Biochemist: How does a binder grip a surface where an exposed aromatic ring sits among water-loving carboxylates? That is the problem at this site on a flavodoxin domain-containing protein.

The target is: MTSQSNHIDQPDSKKSEEGTPSILILYASEMGNTQDIAQKMAEGIRAGGVTPKVKDAFGATADEITDYDAFLFGSGTTGDGELPDEAQDIYDDLDALDLKGVPCAVFGAGDTSYELYCEAVNTIHKKLDDLGADLILPDFKVDFSMSPEEEKQARKLGKQFAEKVRDRMKQSR

The starting minibinder is: MKGFNPGEKAEYRRLVAEVQAMLAVLEPLAKKAGNKDVSKIVRRFKRQLKRDDLSLFMLYKHRQVTAEKIAEVREELA

Computed backbone of the complex, before any changes:
């Protein structure tokens, strides 16, 4: 009798026997371009073995970030270089969260004809860095909408994000 | 409402009033459910609706999301 040995035949516990990380993609998008980036990042994260939660910042709060192991925050930029209202609300509330060491990344669509191209991305990046979050990818910035090559890059970055988060979780155990 | 024709101004005012009425329904439901996230959304939308520079598209989005939150909180309370 091997009652101390719990040999459980669970197909879903094979190579992914480690806990699967939870990943949030939070985006603020007025015209859909930043939302398109979020969707391509999500495709990449799925290719990395993680099903992310993709959520529009319009109906979300910063507190929801704490429900996840890692997150991406995407925002478009207004014509004067500022964040959309819903992104600004979340940005302001980040100060109340403990984000030290939390894996994250920033992305967004902008307009290269403005001096403040994708400034919302830079603003969010600086805030997260100041809070001690772990920015594990380069920022991903797109002029208006993605080209096919940029879609391929967004998927690649999403896969890398999932892989880096999984690796970090193994190391922190 | 800058740049709106009279029909668009009327629809703007109608949508604002409609969303305000929906938020008045949602707010006590969120409090009864103890749903702090939805309570924050109510405060945000109330603040945003005081602006006069929202597009009709954004007002429709306010309506859609507020309806979704009402349904969510009612299910939590059921």

Structural biologist: The binder faces it with helices 2 and 3. All structures and binding changes here are computational predictions, not observations.

Biochemist: The first trial changes binder lysine 40 to asparagine. What happens?

Structural biologist: Lys40, in helix 2, rests against target Thr61 and forms a salt bridge with Asp63. Predicted affinity falls sharply. The variant cannot be placed reliably, perhaps because a short, neutral amide cannot replace that charge pair.

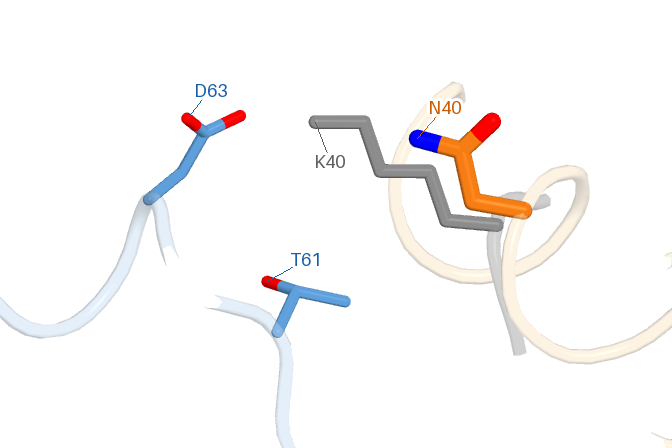
Lysine 40 to asparagine near target Thr61 and Asp63, with the old side chain gray, the new one orange and target residues blue. Throughout, dashed lines are the polar contacts of just the one model drawn; the discussion ignores those that don't recur across predictions.

Biochemist: What about glycine 34 to lysine with aspartate 37 to alanine?

Structural biologist: Loop residue Gly34 has no stable partner. Asp37, in helix 2, hydrogen-bonds to target Thr61 but lies near the negative Asp63. Computed binding goes up, and both replacements enter the working design. Lys34 makes no lasting contact and Ala37 only grazes Thr61. Relief of charge repulsion is plausible, though neither replacement is tested alone.

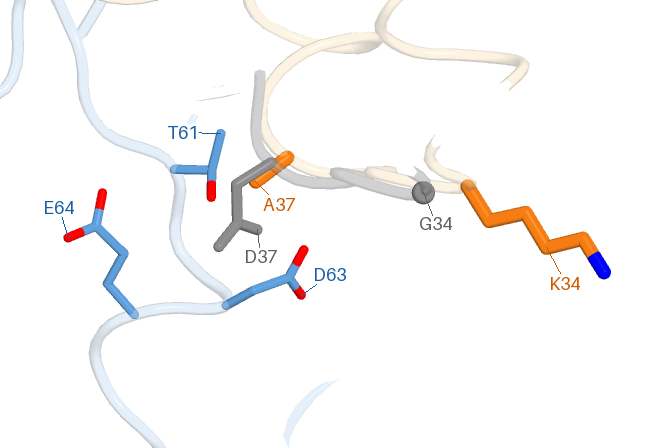
Aspartate 37 to alanine and glycine 34 to lysine, with target Thr61, Asp63 and Glu64.

Biochemist: And alanine 37 to leucine with phenylalanine 45 to isoleucine?

Structural biologist: Ala37 brushes target Thr61, while Phe45, also in helix 2, lies against target Phe58. The pair is predicted to be strongly deleterious. Leu37 and Ile45 meet those same partners and new contacts form elsewhere, but binder Lys40 and Ile41 lose Thr61. Leucine may crowd its neighbours, or isoleucine may fit the ring poorly.

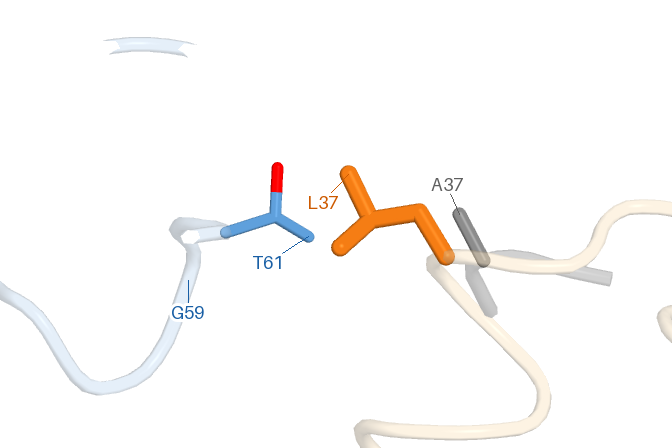
Alanine 37 to leucine near target Gly59 and Thr61, with the old binder laid onto the new pose.

Biochemist: How about phenylalanine 57 to glutamine with lysine 69 to phenylalanine?

Structural biologist: Both are in helix 3. Phe57 has no persistent contact; Lys69 hydrogen-bonds to the backbone of target Gly59 but sits near target Lys55. Predicted affinity rises, and both are kept. Phe69 lies against Gly59, while Gln57 remains unengaged. Removing a like-charge pairing may again help, although the two effects cannot be separated.

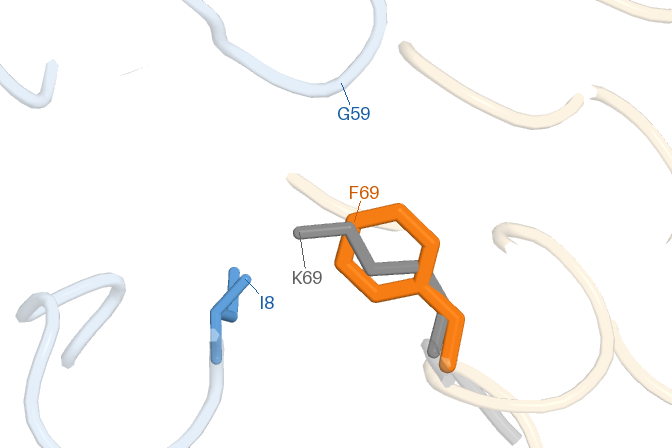
Lysine 69 to phenylalanine, with target Ile8 and Gly59.

Biochemist: What does glutamine 48 to valine do?

Structural biologist: Gln48, in helix 2, hydrogen-bonds to target Asp85. The replacement is predicted to be beneficial and joins the working design. Val48 touches target Phe58 and Asp85, and the binder shifts: its Arg44 reaches Phe58, its Gln57 bonds to the Met31 backbone, and its Met58 meets Glu30. Nonpolar packing beside the ring seems worth more than the old hydrogen bond.

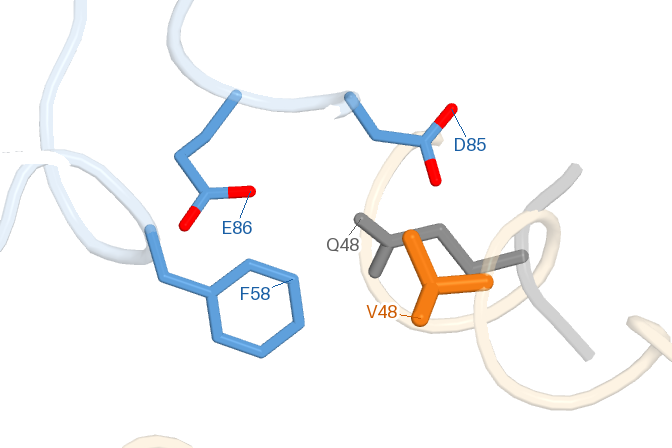
Glutamine 48 to valine, with target Phe58, Asp85 and Glu86.

Biochemist: Suppose a trial combines arginine 44 to tryptophan, phenylalanine 45 to methionine, methionine 58 to phenylalanine and glutamate 72 to glutamine?

Structural biologist: Arg44, in helix 2, hydrogen-bonds to the target backbone at Ala57, Phe58 and Ala60 and pairs with Asp89. Phe45 covers target Phe58 and Gly59. From helix 3, Met58 touches target Glu30 and Glu72 pairs with target Lys55. Computed binding goes down steeply, leaving no dependable model of the complex. Tryptophan cannot reproduce arginine's network, but any of the four could contribute.

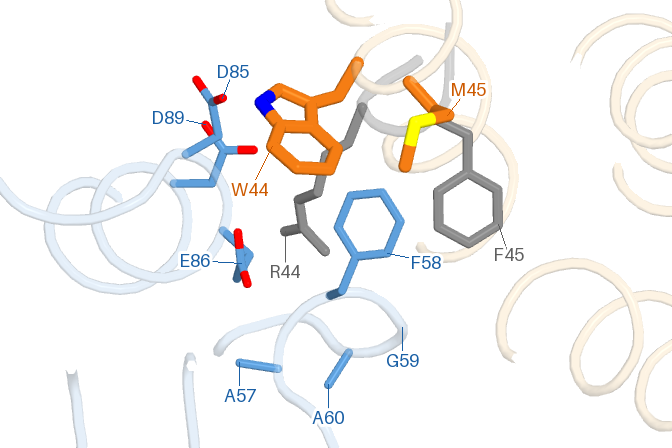
Arginine 44 to tryptophan and phenylalanine 45 to methionine, laid onto the earlier pose, with target Ala57, Phe58, Ala60 and Asp89.

Biochemist: What about lysine 61 to arginine with histidine 62 to phenylalanine?

Structural biologist: In helix 3, Lys61 bridges target Asp56 and Glu86 and bonds to the Ser29 backbone, while His62 leans on target Phe58. Predicted affinity decreases. Arg61 keeps both salt bridges but trades Ser29 for Phe58, which Phe62 also touches. This trial alone cannot assign the cost.

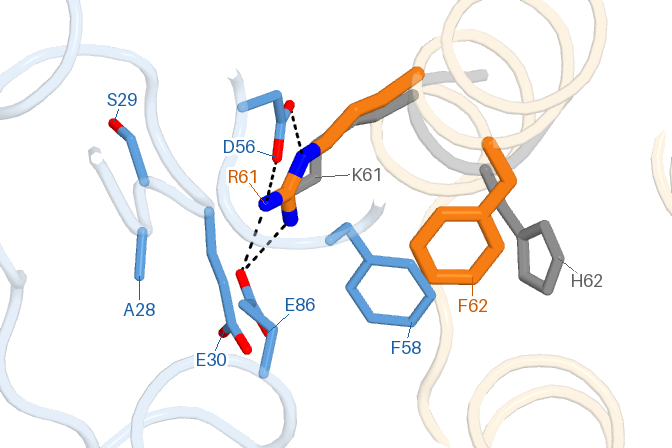
Lysine 61 to arginine and histidine 62 to phenylalanine, with target Ser29, Asp56, Phe58 and Glu86.

Biochemist: And lysine 61 to arginine alone?

Structural biologist: Lys61 starts with the same salt bridges and backbone bond. The replacement is predicted to be neutral and is not adopted. Arg61 still pairs with target Asp56 and Glu86, suggesting that either positive side chain serves.

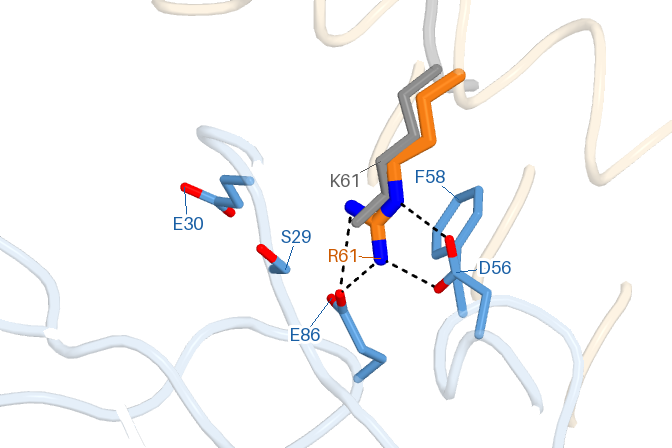
Lysine 61 to arginine, with target Ser29, Asp56, Phe58 and Glu86.

Biochemist: Then histidine 62 to phenylalanine alone?

Structural biologist: His62 contacts target Phe58. Computed binding goes down, so this replacement probably explains the pair's result. Phe62 still meets the ring, but binder Arg44 and Val48 lose it, and Gln57 loses its bond to target Met31. The larger side chain may unsettle the surrounding packing.

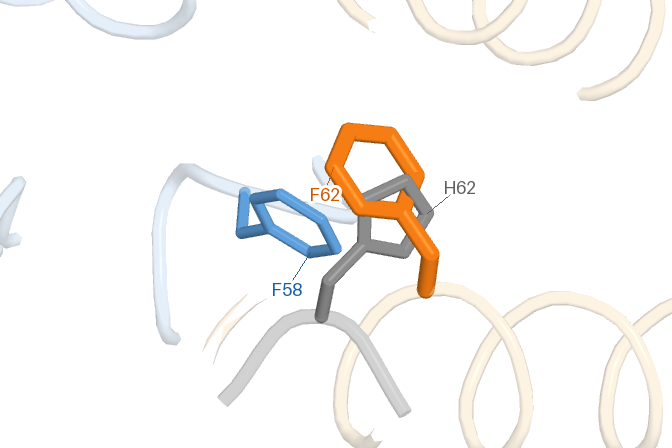
Histidine 62 to phenylalanine beside target Phe58.

Biochemist: What if serine 55 to threonine accompanies histidine 62 to phenylalanine?

Structural biologist: Ser55, in a binder loop, has no regular partner, and His62 sits against target Phe58. Here predicted affinity falls a long way. The pose shifts and the same contacts disappear. Thr55 does not engage the target, so the contacts leave the larger drop unexplained.

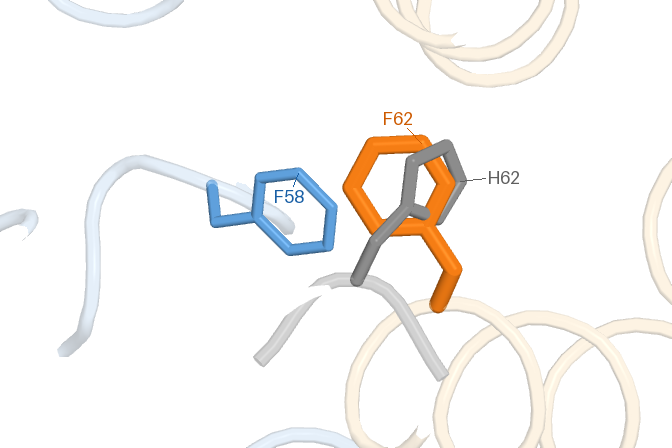
Histidine 62 to phenylalanine in this variant, with target Phe58.

Biochemist: And alanine 21 to lysine with lysine 61 to arginine?

Structural biologist: Ala21, in helix 1, is outside the interface, while Lys61 holds target Asp56, Glu86 and Ser29. Computed binding is essentially unchanged, so the working design stays. Lys21 finds no partner and Arg61 preserves the salt bridges, which probably explains the indifference.

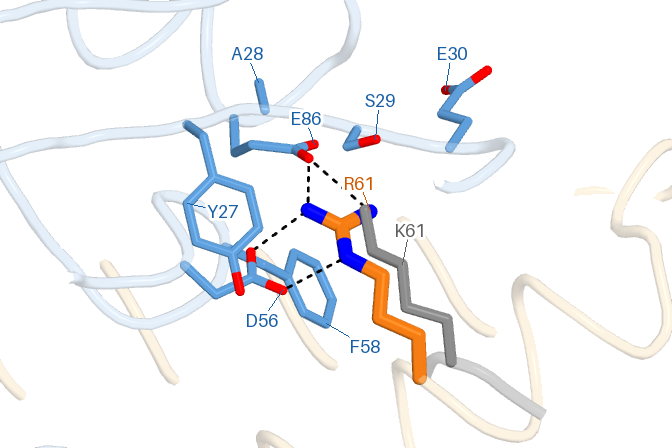
Lysine 61 to arginine among target Ser29, Asp56, Phe58 and Glu86.

Biochemist: How does phenylalanine 45 to asparagine fare with glutamate 72 to tyrosine?

Structural biologist: Phe45 lies over target Phe58 and Gly59, and Glu72 pairs with target Lys55. Predicted affinity decreases greatly, and the bound arrangement is uncertain. Lost nonpolar packing, a lost salt bridge or both could be responsible.

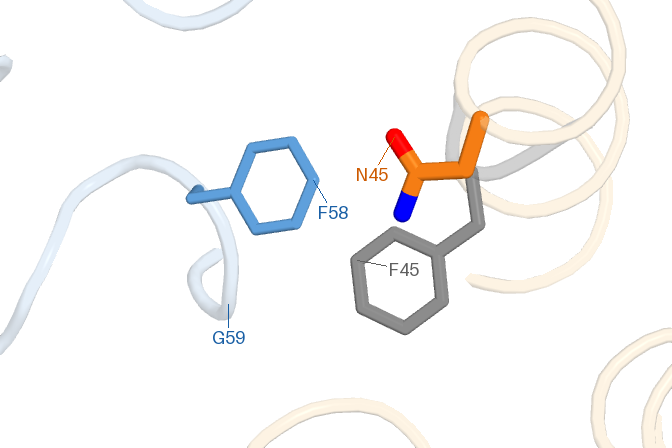
Phenylalanine 45 to asparagine, with target Phe58 and Gly59.

Biochemist: What about arginine 47 to lysine with arginine 51 to glutamate?

Structural biologist: Arg47, in helix 2, pairs with target Asp89; Arg51, in the following loop, pairs with target Glu30 and Asp85. The combination is predicted to be severely deleterious. No trustworthy pose emerges. Placing glutamate among acids is the likelier cause, though it is not isolated.

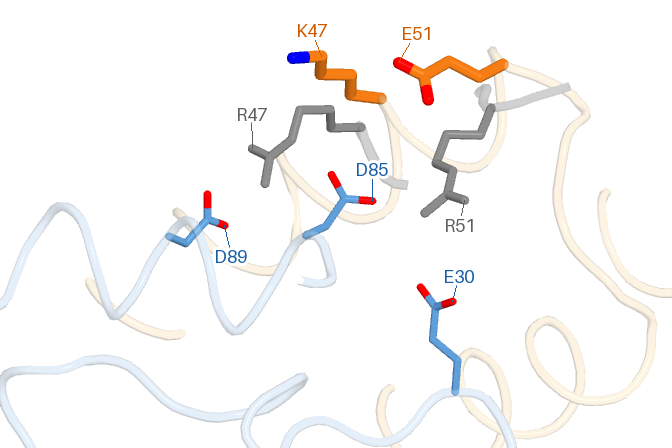
Arginine 51 to glutamate and arginine 47 to lysine, laid onto the earlier pose, with target Glu30, Asp85 and Asp89.

Biochemist: And arginine 47 to proline?

Structural biologist: Arg47 supplies that salt bridge to target Asp89. Computed binding goes down sharply, with no reliable placement of the binder. Proline removes the charge and lacks a backbone amide hydrogen, so it may also distort helix 2.

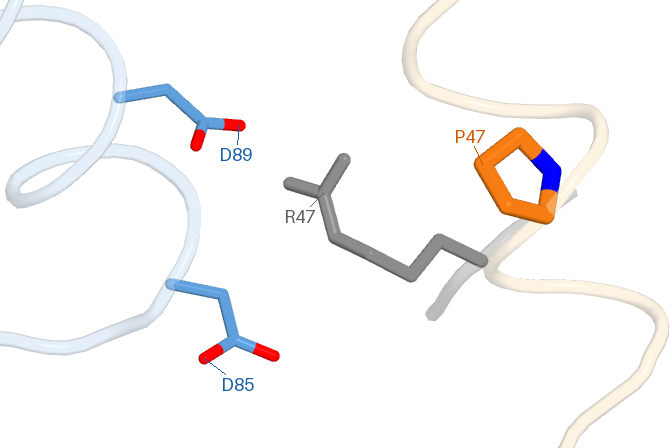
Arginine 47 to proline, with target Asp85 and Asp89.

Biochemist: What comes of alanine 37 to serine, lysine 61 to arginine, histidine 62 to phenylalanine and glutamate 76 to methionine together?

Structural biologist: Ala37 skims target Thr61, Lys61 holds target Asp56, Glu86 and Ser29, and His62 meets target Phe58. Glu76, in helix 3, has no settled contact. Predicted affinity increases, and all four are kept. Ser37 hydrogen-bonds to target Thr61, Asp63 and the backbone of Asn6 and His7, while Met76 rests on target Ile8. Arg61 retains the salt bridges and joins binder Phe62 and Met58 around the target ring. Since the replacements at 61 and 62 were unfavorable as a pair, the gain probably comes from Ser37, Met76 or both.

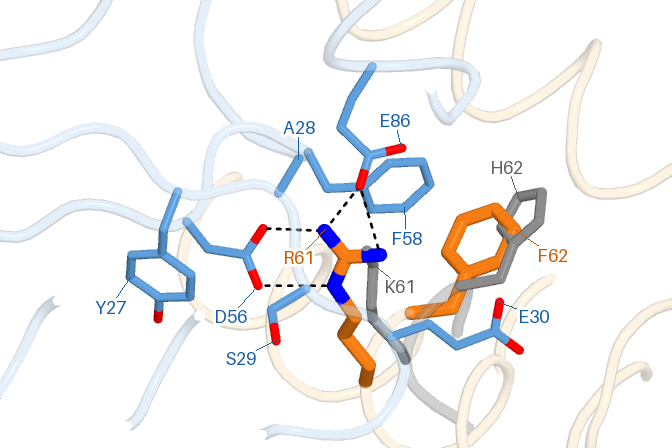
Lysine 61 to arginine and histidine 62 to phenylalanine in this variant, with target Ser29, Asp56, Phe58 and Glu86.

Biochemist: Which design is best overall?

Structural biologist: This one, with predicted affinity far above the start: MKGFNPGEKAEYRRLVAEVQAMLAVLEPLAKKAKNKSVSKIVRRFKRVLKRDDLSLQMLYRFRQVTAEFIAEVREMLA

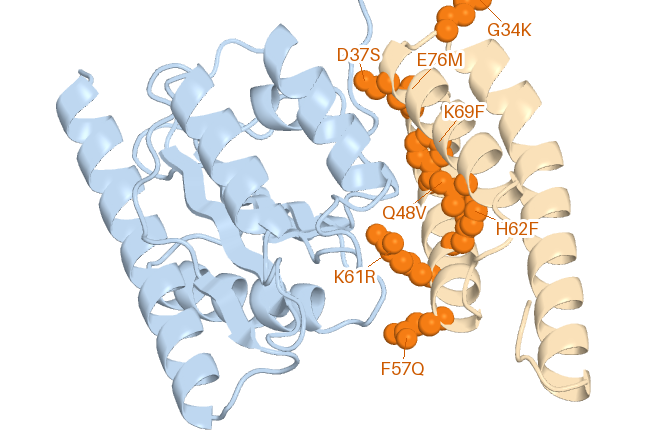
The final complex, with the target pale blue, the binder pale orange and side chains that differ from the start as orange spheres.

Biochemist: So what does this target want from a binder?

Structural biologist: The predictions favor nonpolar packing around target Phe58, from binder Phe45, Val48, Met58 and Val65, bordered by positive side chains. Binder Arg44 and Arg47 pair with Asp89, Arg51 with Asp85, and lysine or arginine at 61 with Asp56 and Glu86. Arg44 also grips the target backbone, and Lys40 now pairs with target Asp93. At the edge, they favor a small, uncharged hydrogen-bonding residue at binder position 37, nonpolar groups at 69 and 76 against target Ile8, and Glu72 opposite target Lys55, although that evidence comes from combined replacements.

They disfavor like charges facing each other, asparagine at binder position 40, proline within helix 2, and phenylalanine at 62 on its own. Every combination that gives up binder Arg44, Phe45 or Arg51 is predicted to bind far more weakly, so those are best retained.